# Reshaping a minibinder against a restriction endonuclease-like protein

The target was a restriction endonuclease type II-like domain-containing protein from Candidatus Firestonebacteria: MRKTVLVSVLKAPRDLGILLKKKWYRIPLEKAPRKKFDYLAFYQPASFGRNGGKIKYFAKPKEVTRVRRVDLLPEEVRNKNAKNIYLKYSFGKINKIDPAIKNKNGLRVSFGFTDLAKLKKAAEVTDLYDVVPIEKMMKKVLSRRHIAFKAEYPVSAGNNHKYRLDFAVFCKKAPLNIECDSLKWHSQKSQVFKDKLRDKRLKKLGWSILRLKEAAITSNIFKSADKVNLRVKKLGGLKK

The starting binder had 75 residues: MDEEVEERVRRKLRRRIEAAKRSGRFPSKNAMVGYLFLAESDRLSEAVRQGKISPDEAYLLERKFYEIIMEVYEE

Predicted complex (target, then binder):
């Protein structure tokens, strides 16, 4: 049975104090996710200093009520949202995650859904989320630019080393391998070593390799496409 | 893109992003941006197939739409 977890953000250290001592957490009604969830997990942004960039706590709500912000924080009556409606989530027990889930890659954390199994085994925030569709994004821009490619292209490097390339683009001077490295997959140390060995073997076979990180692709997919186009030109243009 | 048309696109996209944030459909910015881009790219490809716009127009609109996603998301 799958238990759903909403990852939420503690905006200030005061909110962490409220969570731990008073056992409640608030979400503006108009911004609250519509999807149901069984647990909340609490991200502490980098602004928390030594306690920032991590998820240390999760809890099961025992009660949810609608209240005005001023009813929760009466000292802030002049806040522009004072009369806005919030969902107040109340908890019995606050569970600690040890070691804390870290955010070493600087993923911007907002409301997001995961499950309890992932939450309990995650070491990094990227372990909590589904794959970003960076391969599909790359397919679209390559097609739009008329760059012929083969996706999921198999290559044998001998000695039982078999690889599946994200994209193969056959150019006049050399074949080009484009790899779209997701943050979730490629933040792991063991995967970094495997990638280096793979790239060395493919280069020995004559492949030119272009690795594009998820962050670069999602910040500007068209800049990533420009890098591909430049590499294709350097390799003498498309074979056909 | 006409400035009036662009502002209408921004308002519509602003509402979609806020609704998506509230719904929880996209657990991260990168996922939300990626799927919004794919949806618009598919729409533009269909418009090209129907002869409503040229492939070059679709490329330019797609680039502009991506810029708007990034700008609106950071608001």
């Amino acid at each position: 049975m799958r238990k759903t977890v909403l990852v939420s953000v503690l905006k200030a250290p005061r909110d962490l104090g409220i969570l731990l001592k008073k056992k409640w957490y608030r979400i503006p009604l108009e911004k609250a996710p519509r999807k149901k969830f069984d647990y909340l997990a609490f991200y502490q942004p980098a602004s928390f200093g030594r306690n920032g960039g991590k998820i240390k706590y999760f809890a099961k709500p025992k009660e949810v009520t609608r209240v005005r912000r001023v009813d929760l924080l009466p000292e802030e009556v002049r806040n522009k949202n004072a009369k806005n409606i919030y969902l107040k989530y109340s908890f019995g027990k606050i569970n600690k995650i040890d070691p804390a889930i870290k955010n070493k890659n600087g993923l911007r954390v907002s409301f997001g859904f995961t499950d309890l199994a992932k939450l309990k085994k995650a070491a990094e925030v990227t372990d909590l989320y589904d794959v970003v569709p960076i391969e599909k994004m790359m397919k679209k821009v390559l097609s739009r630019r008329h760059i012929a490619f083969k996706a999921e292209y198999p290559v044998s490097a001998g000695n039982n080393h078999k690889y599946r390339l994200d994209f193969a683009v056959f150019c006049k001077k050399a074949p080009l391998n484009i790899e779209c490295d997701s943050l979730k997959w490629h933040s792991q140390k063991s995967q970094v070593f495997k990638d280096k060995l793979r790239d060395k073997r493919l280069k020995k076979l004559g492949w030119s390799i272009l690795r594009l990180k998820e962050a670069a692709i999602t910040s500007n997919i068209f800049k990533s496409a420009d890098k591909v186009n430049l590499r294709v030109k350097k390799l003498g243009g498309l074979k056909k | 893109m006409d400035e009036e048309v662009e502002e209408r696109v921004r308002r519509k996209l602003r509402r979609r992003i806020e609704a998506a944030k509230r719904s929880g459909r996209f657990p991260s910015k990168n996922a939300m941006v990626g799927y919004l881009f794919l949806a618009e790219s598919d729409r533009l490809s269909e418009a090209v197939r129907q002869g409503k716009i040229s492939p070059d127009e679709a490329y330019l609109l797609e680039r502009k739409f991506y810029e708007i996603i990034m700008e609106v998301y950071e608001e």

The site combined a hydrophobic patch (target Pro133, Met137, Ile221 and Phe222) with a basic stretch (target Lys140, Arg144 and Arg145), and the binder's second and third helices lay across both. All structures and binding outcomes here were computed, not measured. Mutations were always in the binder, and residues numbered above 75 belong to the target. The reference, meaning the best design so far, was initially the starting binder.

## Trial 1: Met26, Trp38, Phe44 and Asp62

This trial put methionine in place of Phe26, tryptophan in place of Leu38, phenylalanine in place of Leu44 and aspartate in place of Glu62. Leu38 had nestled among target Pro133, Lys136, Met137 and Lys140, and Glu62 had paired with Arg144; the others made little contact. The model said these mutations greatly weakened the interface. No reliable pose emerged. Tryptophan may have overfilled the leucine's site, though it was never tested alone.

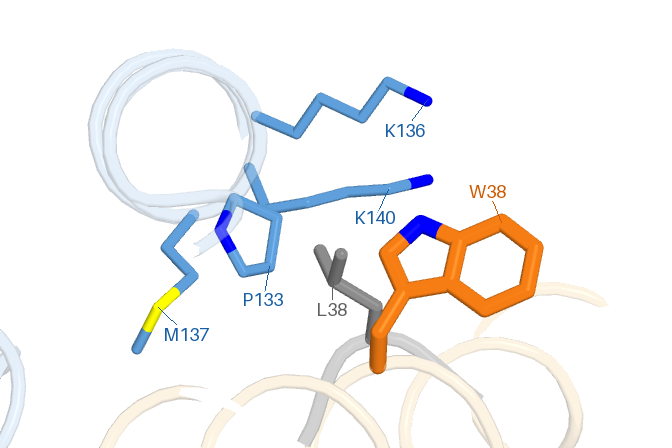
Tryptophan in place of Leu38, overlaid on the earlier pose, with the old side chain gray, the new orange, and target Pro133, Lys136, Met137 and Lys140 blue. Only one of the repeated predictions is pictured each time, with dashes for its possible hydrogen bonds; only those that persist from model to model count as bonds in the text.

## Trial 2: Val21, Tyr22, Ala27 and Arg66

Valine went in place of Lys21, tyrosine in place of Arg22, alanine in place of Pro27 and arginine in place of Tyr66. Only Tyr66 had been well engaged, against target Ile221, Phe222 and the Thr218 backbone. In simulations, the variant was predicted to bind less favorably than the reference. Arg66 reached Ser219 and Asn220, and the binder's loop gained backbone hydrogen bonds to Phe113 and Asp130, but binder Asn30 and Ser41 lost hydrogen bonds. A charge beside the hydrophobic patch may have contributed.

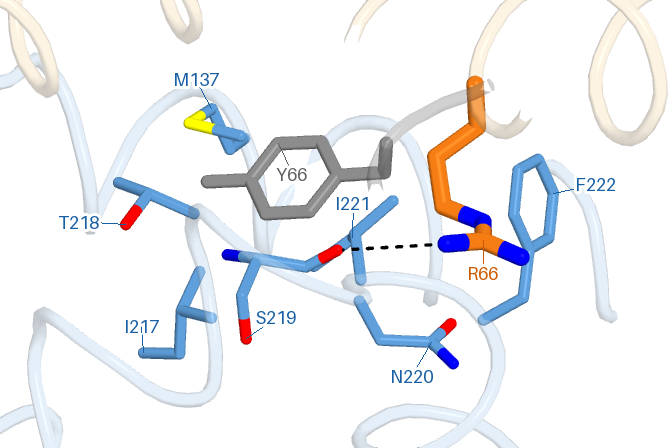
Arginine in place of Tyr66, near target Thr218, Ser219, Asn220, Ile221 and Phe222.

## Trial 3: Ser27, Gly38, Ala41 and Arg59

Next came serine in place of Pro27, glycine in place of Leu38, alanine in place of Ser41 and arginine in place of Tyr59. Leu38 and Ser41 had both touched target Lys140, while Tyr59 lay against Arg144, Arg145 and Phe222. The target was predicted to find this a far looser partner. There was no dependable pose; lost leucine packing and repulsion between arginines were both plausible causes.

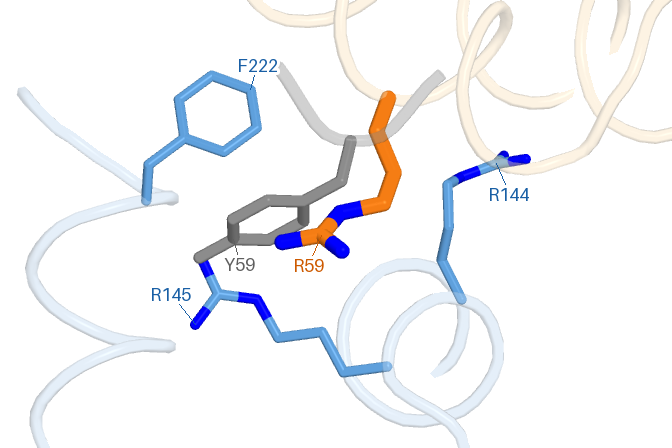
Arginine in place of Tyr59, with target Arg144, Arg145 and Phe222.

## Trial 4: Arg24

Arginine went in place of Gly24, a loop residue with no lasting target contact. This left a binder predicted to be about equally good, and the reference stood. The arginine only grazed target Lys121, probably too peripheral a contact to matter.

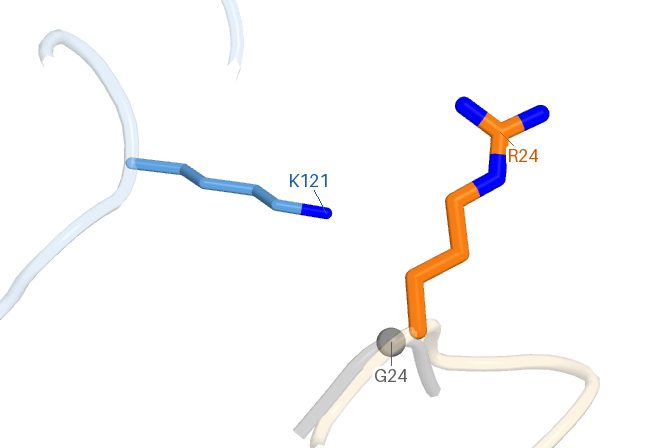
Arginine in place of Gly24 near target Lys121, with the old binder overlaid on the new pose.

## Trial 5: Leu37

Leucine went in place of Phe37, which had reached from the second helix to target Met137, Ile221 and Phe222. With leucine, the modelled binder gripped worse. The pose shifted and Leu37 kept only Phe222, suggesting that it was too small to span the patch.

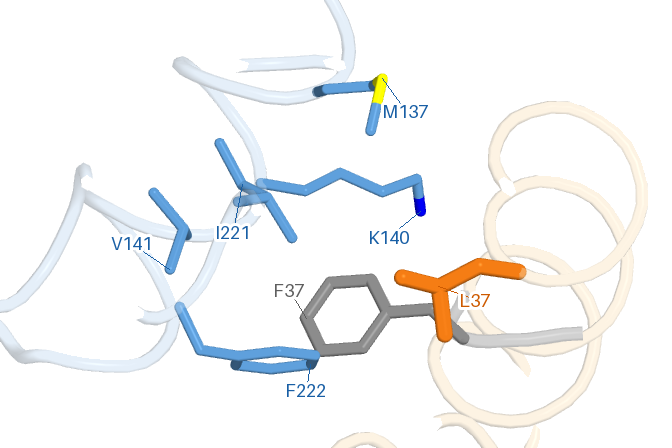
Leucine in place of Phe37, facing target Met137, Ile221 and Phe222.

## Trial 6: Tyr74

The binder received tyrosine in place of Glu74, near the end of the third helix and free of steady target contact. Its predicted affinity fell. Tyrosine found no partner either, so the contacts did not explain the loss.

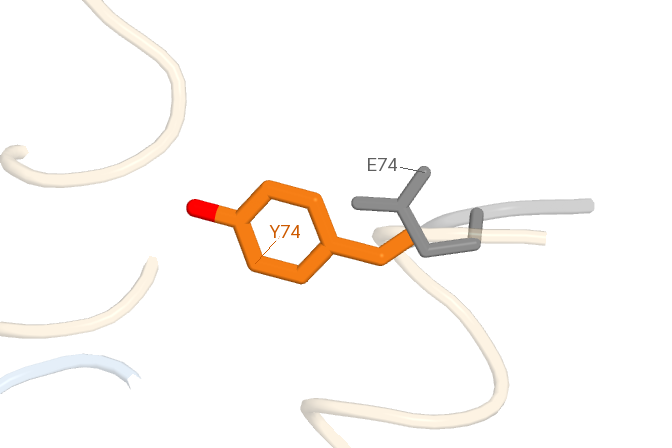
Tyrosine in place of Glu74, with the old binder overlaid on the new pose and no target residue nearby.

## Trial 7: Tyr34

Tyrosine went in place of Gly34, where the second helix skimmed target Pro133 and Met137. The model indicated a much weaker interface. The ring touched both residues and Val132, but the pose moved, and binder Tyr35 and Leu38 lost Pro133. It probably acted as a wedge, gaining contacts at its neighbors' expense.

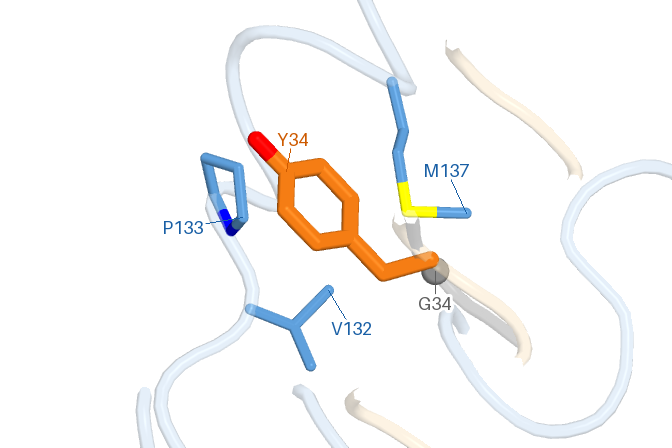
Tyrosine in place of Gly34 beside target Val132, Pro133 and Met137, with the old binder overlaid on the new pose.

## Trial 8: Ser34, Ile48, Asp62 and Lys63

This variant had serine in place of Gly34, isoleucine in place of Val48, aspartate in place of Glu62 and lysine in place of Arg63. Gly34 and Val48 had only brushed the target, Glu62 had paired with Arg144, and Arg63 had touched Phe222 close to the like-charged Arg145. In simulations the variant was predicted to bind more favorably, and it became the reference, carrying all four mutations forward.

In a shifted pose, Ser34 rested on Pro133 and Met137, Ile48 met Arg144, and Asp62 preserved the salt bridge. Lys63 kept Phe222 without the close approach to Arg145. Snugger packing and less repulsion may both have helped, but no single mutation could be credited.

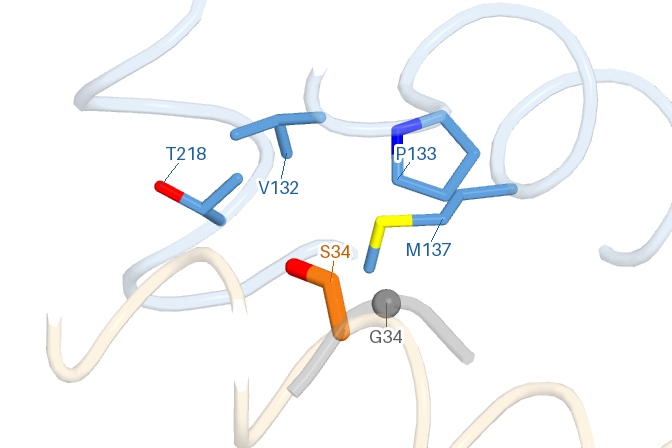
Serine in place of Gly34, with target Val132, Pro133, Met137 and Thr218.

## Trial 9: Met37

Methionine went in place of Phe37, which still bridged target Met137, Ile221 and Phe222. The target was predicted to find this binder a looser partner. Methionine held no steady contact, so hydrophobicity alone seemed insufficient. As with leucine, the broad aromatic face was probably missed.

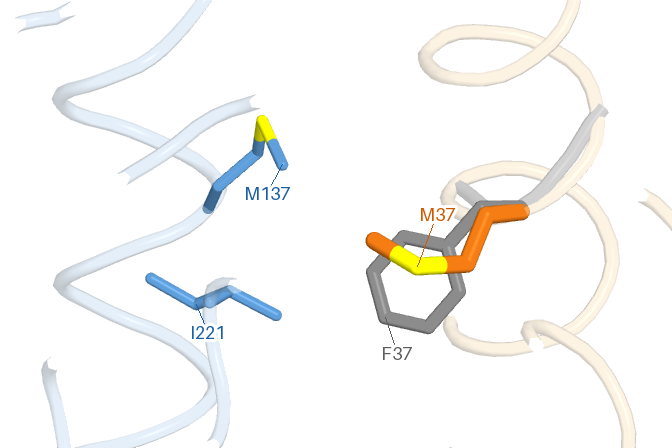
Methionine in place of Phe37 near target Met137 and Ile221, with the old binder overlaid on the new pose.

## Trial 10: Trp35, Asp38, Tyr48 and Asp55

The mutations were tryptophan in place of Tyr35, aspartate in place of Leu38, tyrosine in place of Ile48 and aspartate in place of Pro55. Tyr35 and Leu38 had shared target Pro133, Ile48 had touched Arg144, and Pro55 had met His146. The result was a far weaker predicted binder, with no convincing pose. Burying a carboxylate in the leucine's site was a likely cost, though not an isolated one.

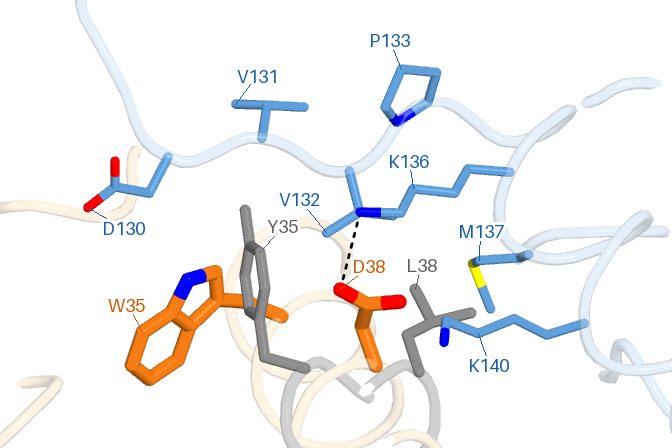
Aspartate in place of Leu38 and tryptophan in place of Tyr35, around target Val131, Pro133, Lys136, Met137 and Lys140.

## Trial 11: Thr62

Threonine went in place of Asp62, the third-helix residue that formed a salt bridge with target Arg144 and touched Phe222. With threonine, the computed grip was far worse. A hydrogen bond to Arg144 was all it offered. Since glutamate and aspartate had both made the bridge, negative charge was probably what mattered.

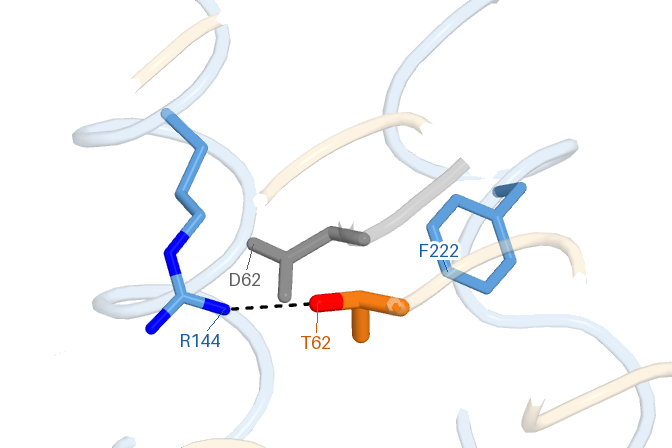
Threonine in place of Asp62, beside target Arg144 and Phe222.

## Trial 12: Arg55

The binder received arginine in place of Pro55, which had leaned on target His146 from early in the third helix. Predicted affinity rose, and this variant became the reference. Arg55 kept His146 and hydrogen-bonded to the Ser143 backbone, while the pose shifted and binder Tyr66 met Met137. The gain plausibly came from a long donor reaching a carbonyl, something proline cannot do.

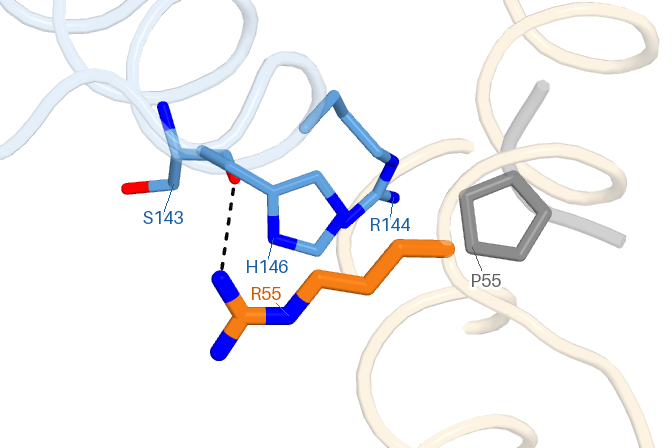
Arginine in place of Pro55, with target Ser143, Arg144 and His146.

## Trial 13: Leu27, Arg31, Trp37 and Ile66

This trial put leucine in place of Pro27, arginine in place of Ala31, tryptophan in place of Phe37 and isoleucine in place of Tyr66. Pro27 and Ala31 had grazed the target loop around Asp130, and both aromatics had touched Phe222. The model rated the interface about as strong, so the reference stayed. Arg31 formed a salt bridge with Asp127, and Trp37 covered Met137, Lys140 and Phe222, but Ile66 lost Met137 and Thr218. Gains and losses may have cancelled.

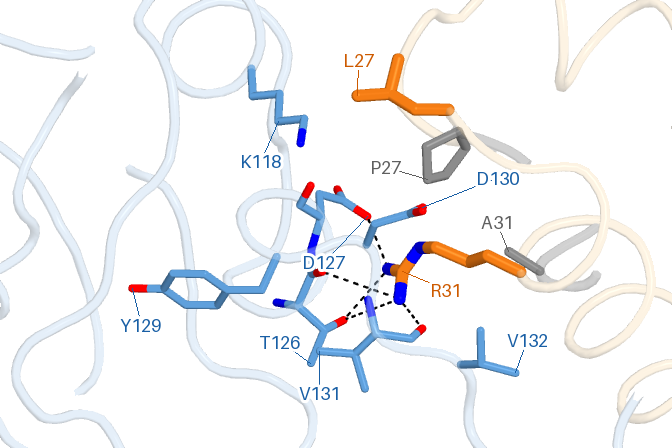
Arginine in place of Ala31 and leucine in place of Pro27, near target Lys118, Thr126, Asp127, Asp130 and Val131.

## Trial 14: Tyr30, Ile34, His35 and Leu55

Tyrosine went in place of Asn30, isoleucine in place of Ser34, histidine in place of Tyr35 and leucine in place of Arg55. Asn30 had touched target Thr218, Ser34 and Tyr35 had rested on Pro133, and Arg55 had bonded to Ser143. The simulated variant was expected to bind far less favorably than the reference. All four positions still made contact, but the Ser143 bond vanished, binder Leu38 lost Met137, and Tyr59 lost Val141. Bulk at position 34 may again have interfered.

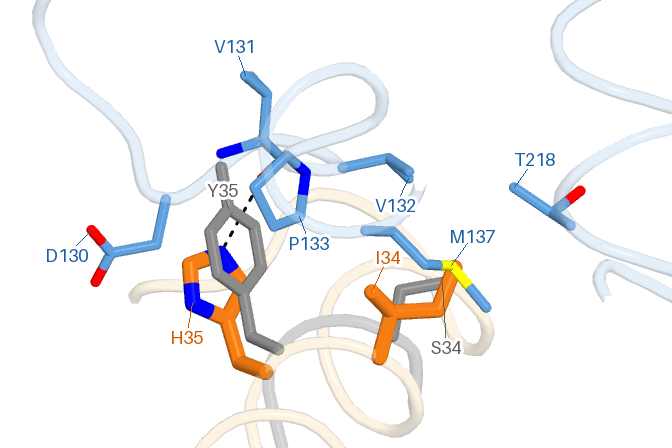
Isoleucine in place of Ser34 and histidine in place of Tyr35 near target Asp130, Pro133, Met137 and Thr218, with the old binder overlaid on the new pose.

## Trial 15: Gln58

Glutamine went in place of Ala58, which sat on the third helix against target Arg144. The target was predicted to find this a much looser partner. Gln58 hydrogen-bonded to Arg144, but binder Ser45 lost its bond to Lys140 and Tyr59 left Val141. The longer side chain probably crowded an arginine that was already well held.

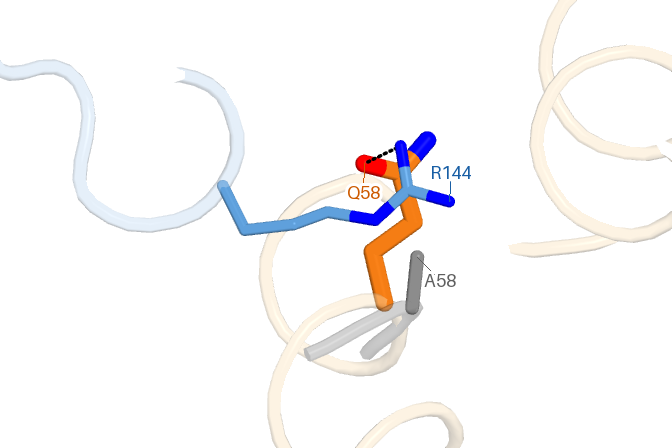
Glutamine in place of Ala58, beside target Arg144.

## Trial 16: Gly27

Glycine went in place of Pro27, a loop residue lightly touching target Tyr129 and Asp130. That left a comparable predicted binder, and the reference was retained. Gly27 still brushed Tyr129, suggesting that proline's rigidity contributed little here.

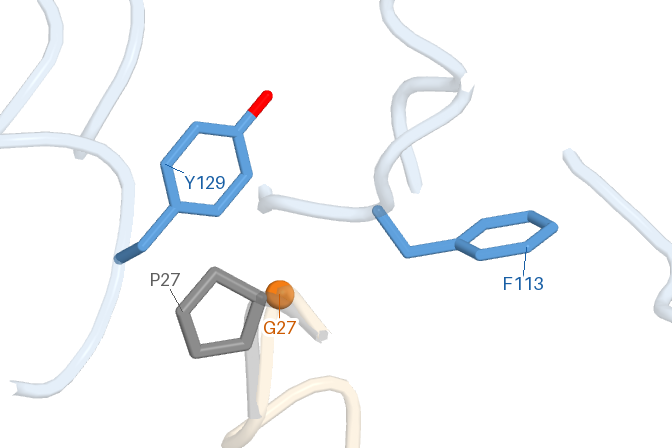
Glycine in place of Pro27 near target Phe113 and Tyr129, with the old binder overlaid on the new pose.

## Trial 17: Asp30, Trp37, Met66 and Leu68

The variant had aspartate in place of Asn30, tryptophan in place of Phe37, methionine in place of Tyr66 and leucine in place of Ile68. The first three had covered target Thr218 and Phe222 between them; Ile68 had no steady partner. The modelled grip was about the same, and nothing was kept. Trp37 spanned Met137, Ile221 and Phe222, perhaps compensating for Met66, which held only Phe222.

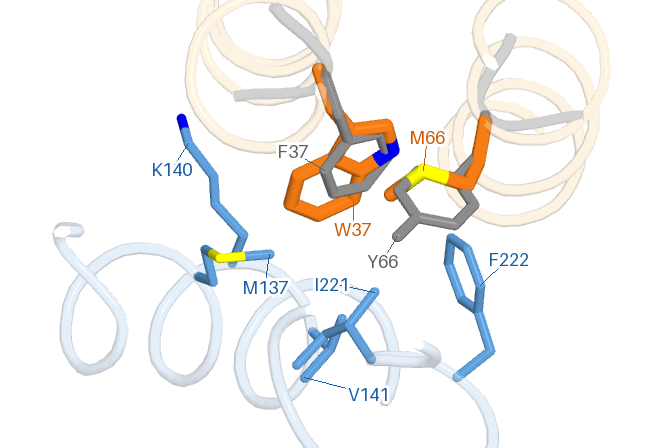
Tryptophan in place of Phe37 and methionine in place of Tyr66 near target Met137, Ile221 and Phe222, with the old binder overlaid on the new pose.

## Trial 18: Ala11, Met31, Asp45 and Met66

The binder received alanine in place of Arg11, methionine in place of Ala31, aspartate in place of Ser45 and methionine in place of Tyr66. Ser45 had hydrogen-bonded to target Lys140 and Arg144, and Tyr66 had engaged Met137, Thr218 and Phe222; the others made little contact. Predicted affinity held steady, as did the reference. Asp45 turned the serine's bonds into salt bridges, while Met66 kept only Phe222. That loss, or the cost of desolvating aspartate, may have offset the charge pairing.

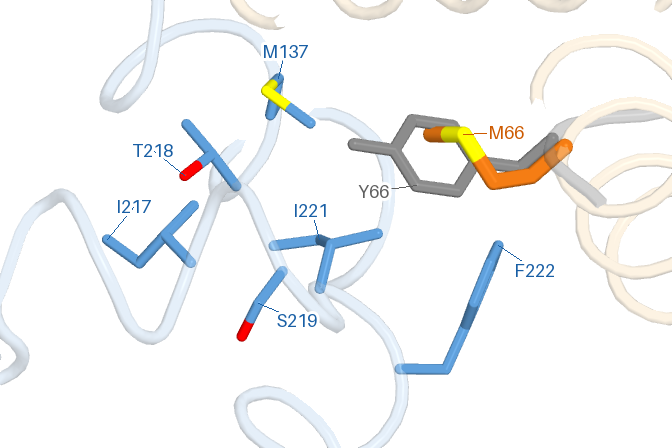
Methionine in place of Tyr66, with target Met137, Thr218, Ile221 and Phe222.

## The best design and what the target wants

The best design came from trial 12 and was predicted to bind far better than the start. It carried Ser34, Ile48, Arg55, Asp62 and Lys63: MDEEVEERVRRKLRRRIEAAKRSGRFPSKNAMVSYLFLAESDRLSEAIRQGKISRDEAYLLDKKFYEIIMEVYEE

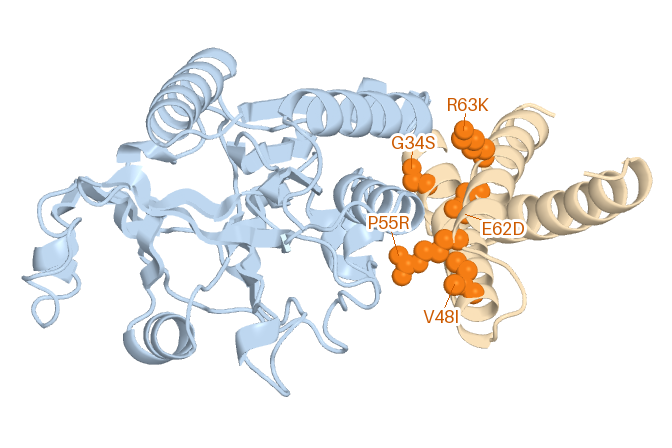
The final complex, with the target pale blue, the binder pale orange and side chains that differ from the start as orange spheres.

On the hydrophobic side, the predictions favored an aromatic ring at binder position 37, against target Phe222. Leucine and methionine fell short there, while tryptophan was tolerated in combinations. Position 34 appeared to need a small residue such as serine over Pro133 and Met137. Leu38 looked worth keeping, although its replacements always came with other mutations. Tyr66 could give way to isoleucine or methionine in combinations, whereas the arginine variant did worse.

On the basic side, the predictions favored a carboxylate at binder position 62 for target Arg144, a small alanine at 58, and arginine at 55 reaching the Ser143 backbone. Binder Ser41, Asp42, Ser45 and Tyr59 completed the network around Lys140, Arg144 and Arg145, with Lys63 resting on Phe222. The changes to avoid were bulk at 34 or 58, loss of the ring at 37, and loss of the charge at 62. Extra contacts along the target's Asp130 loop never came with a predicted gain.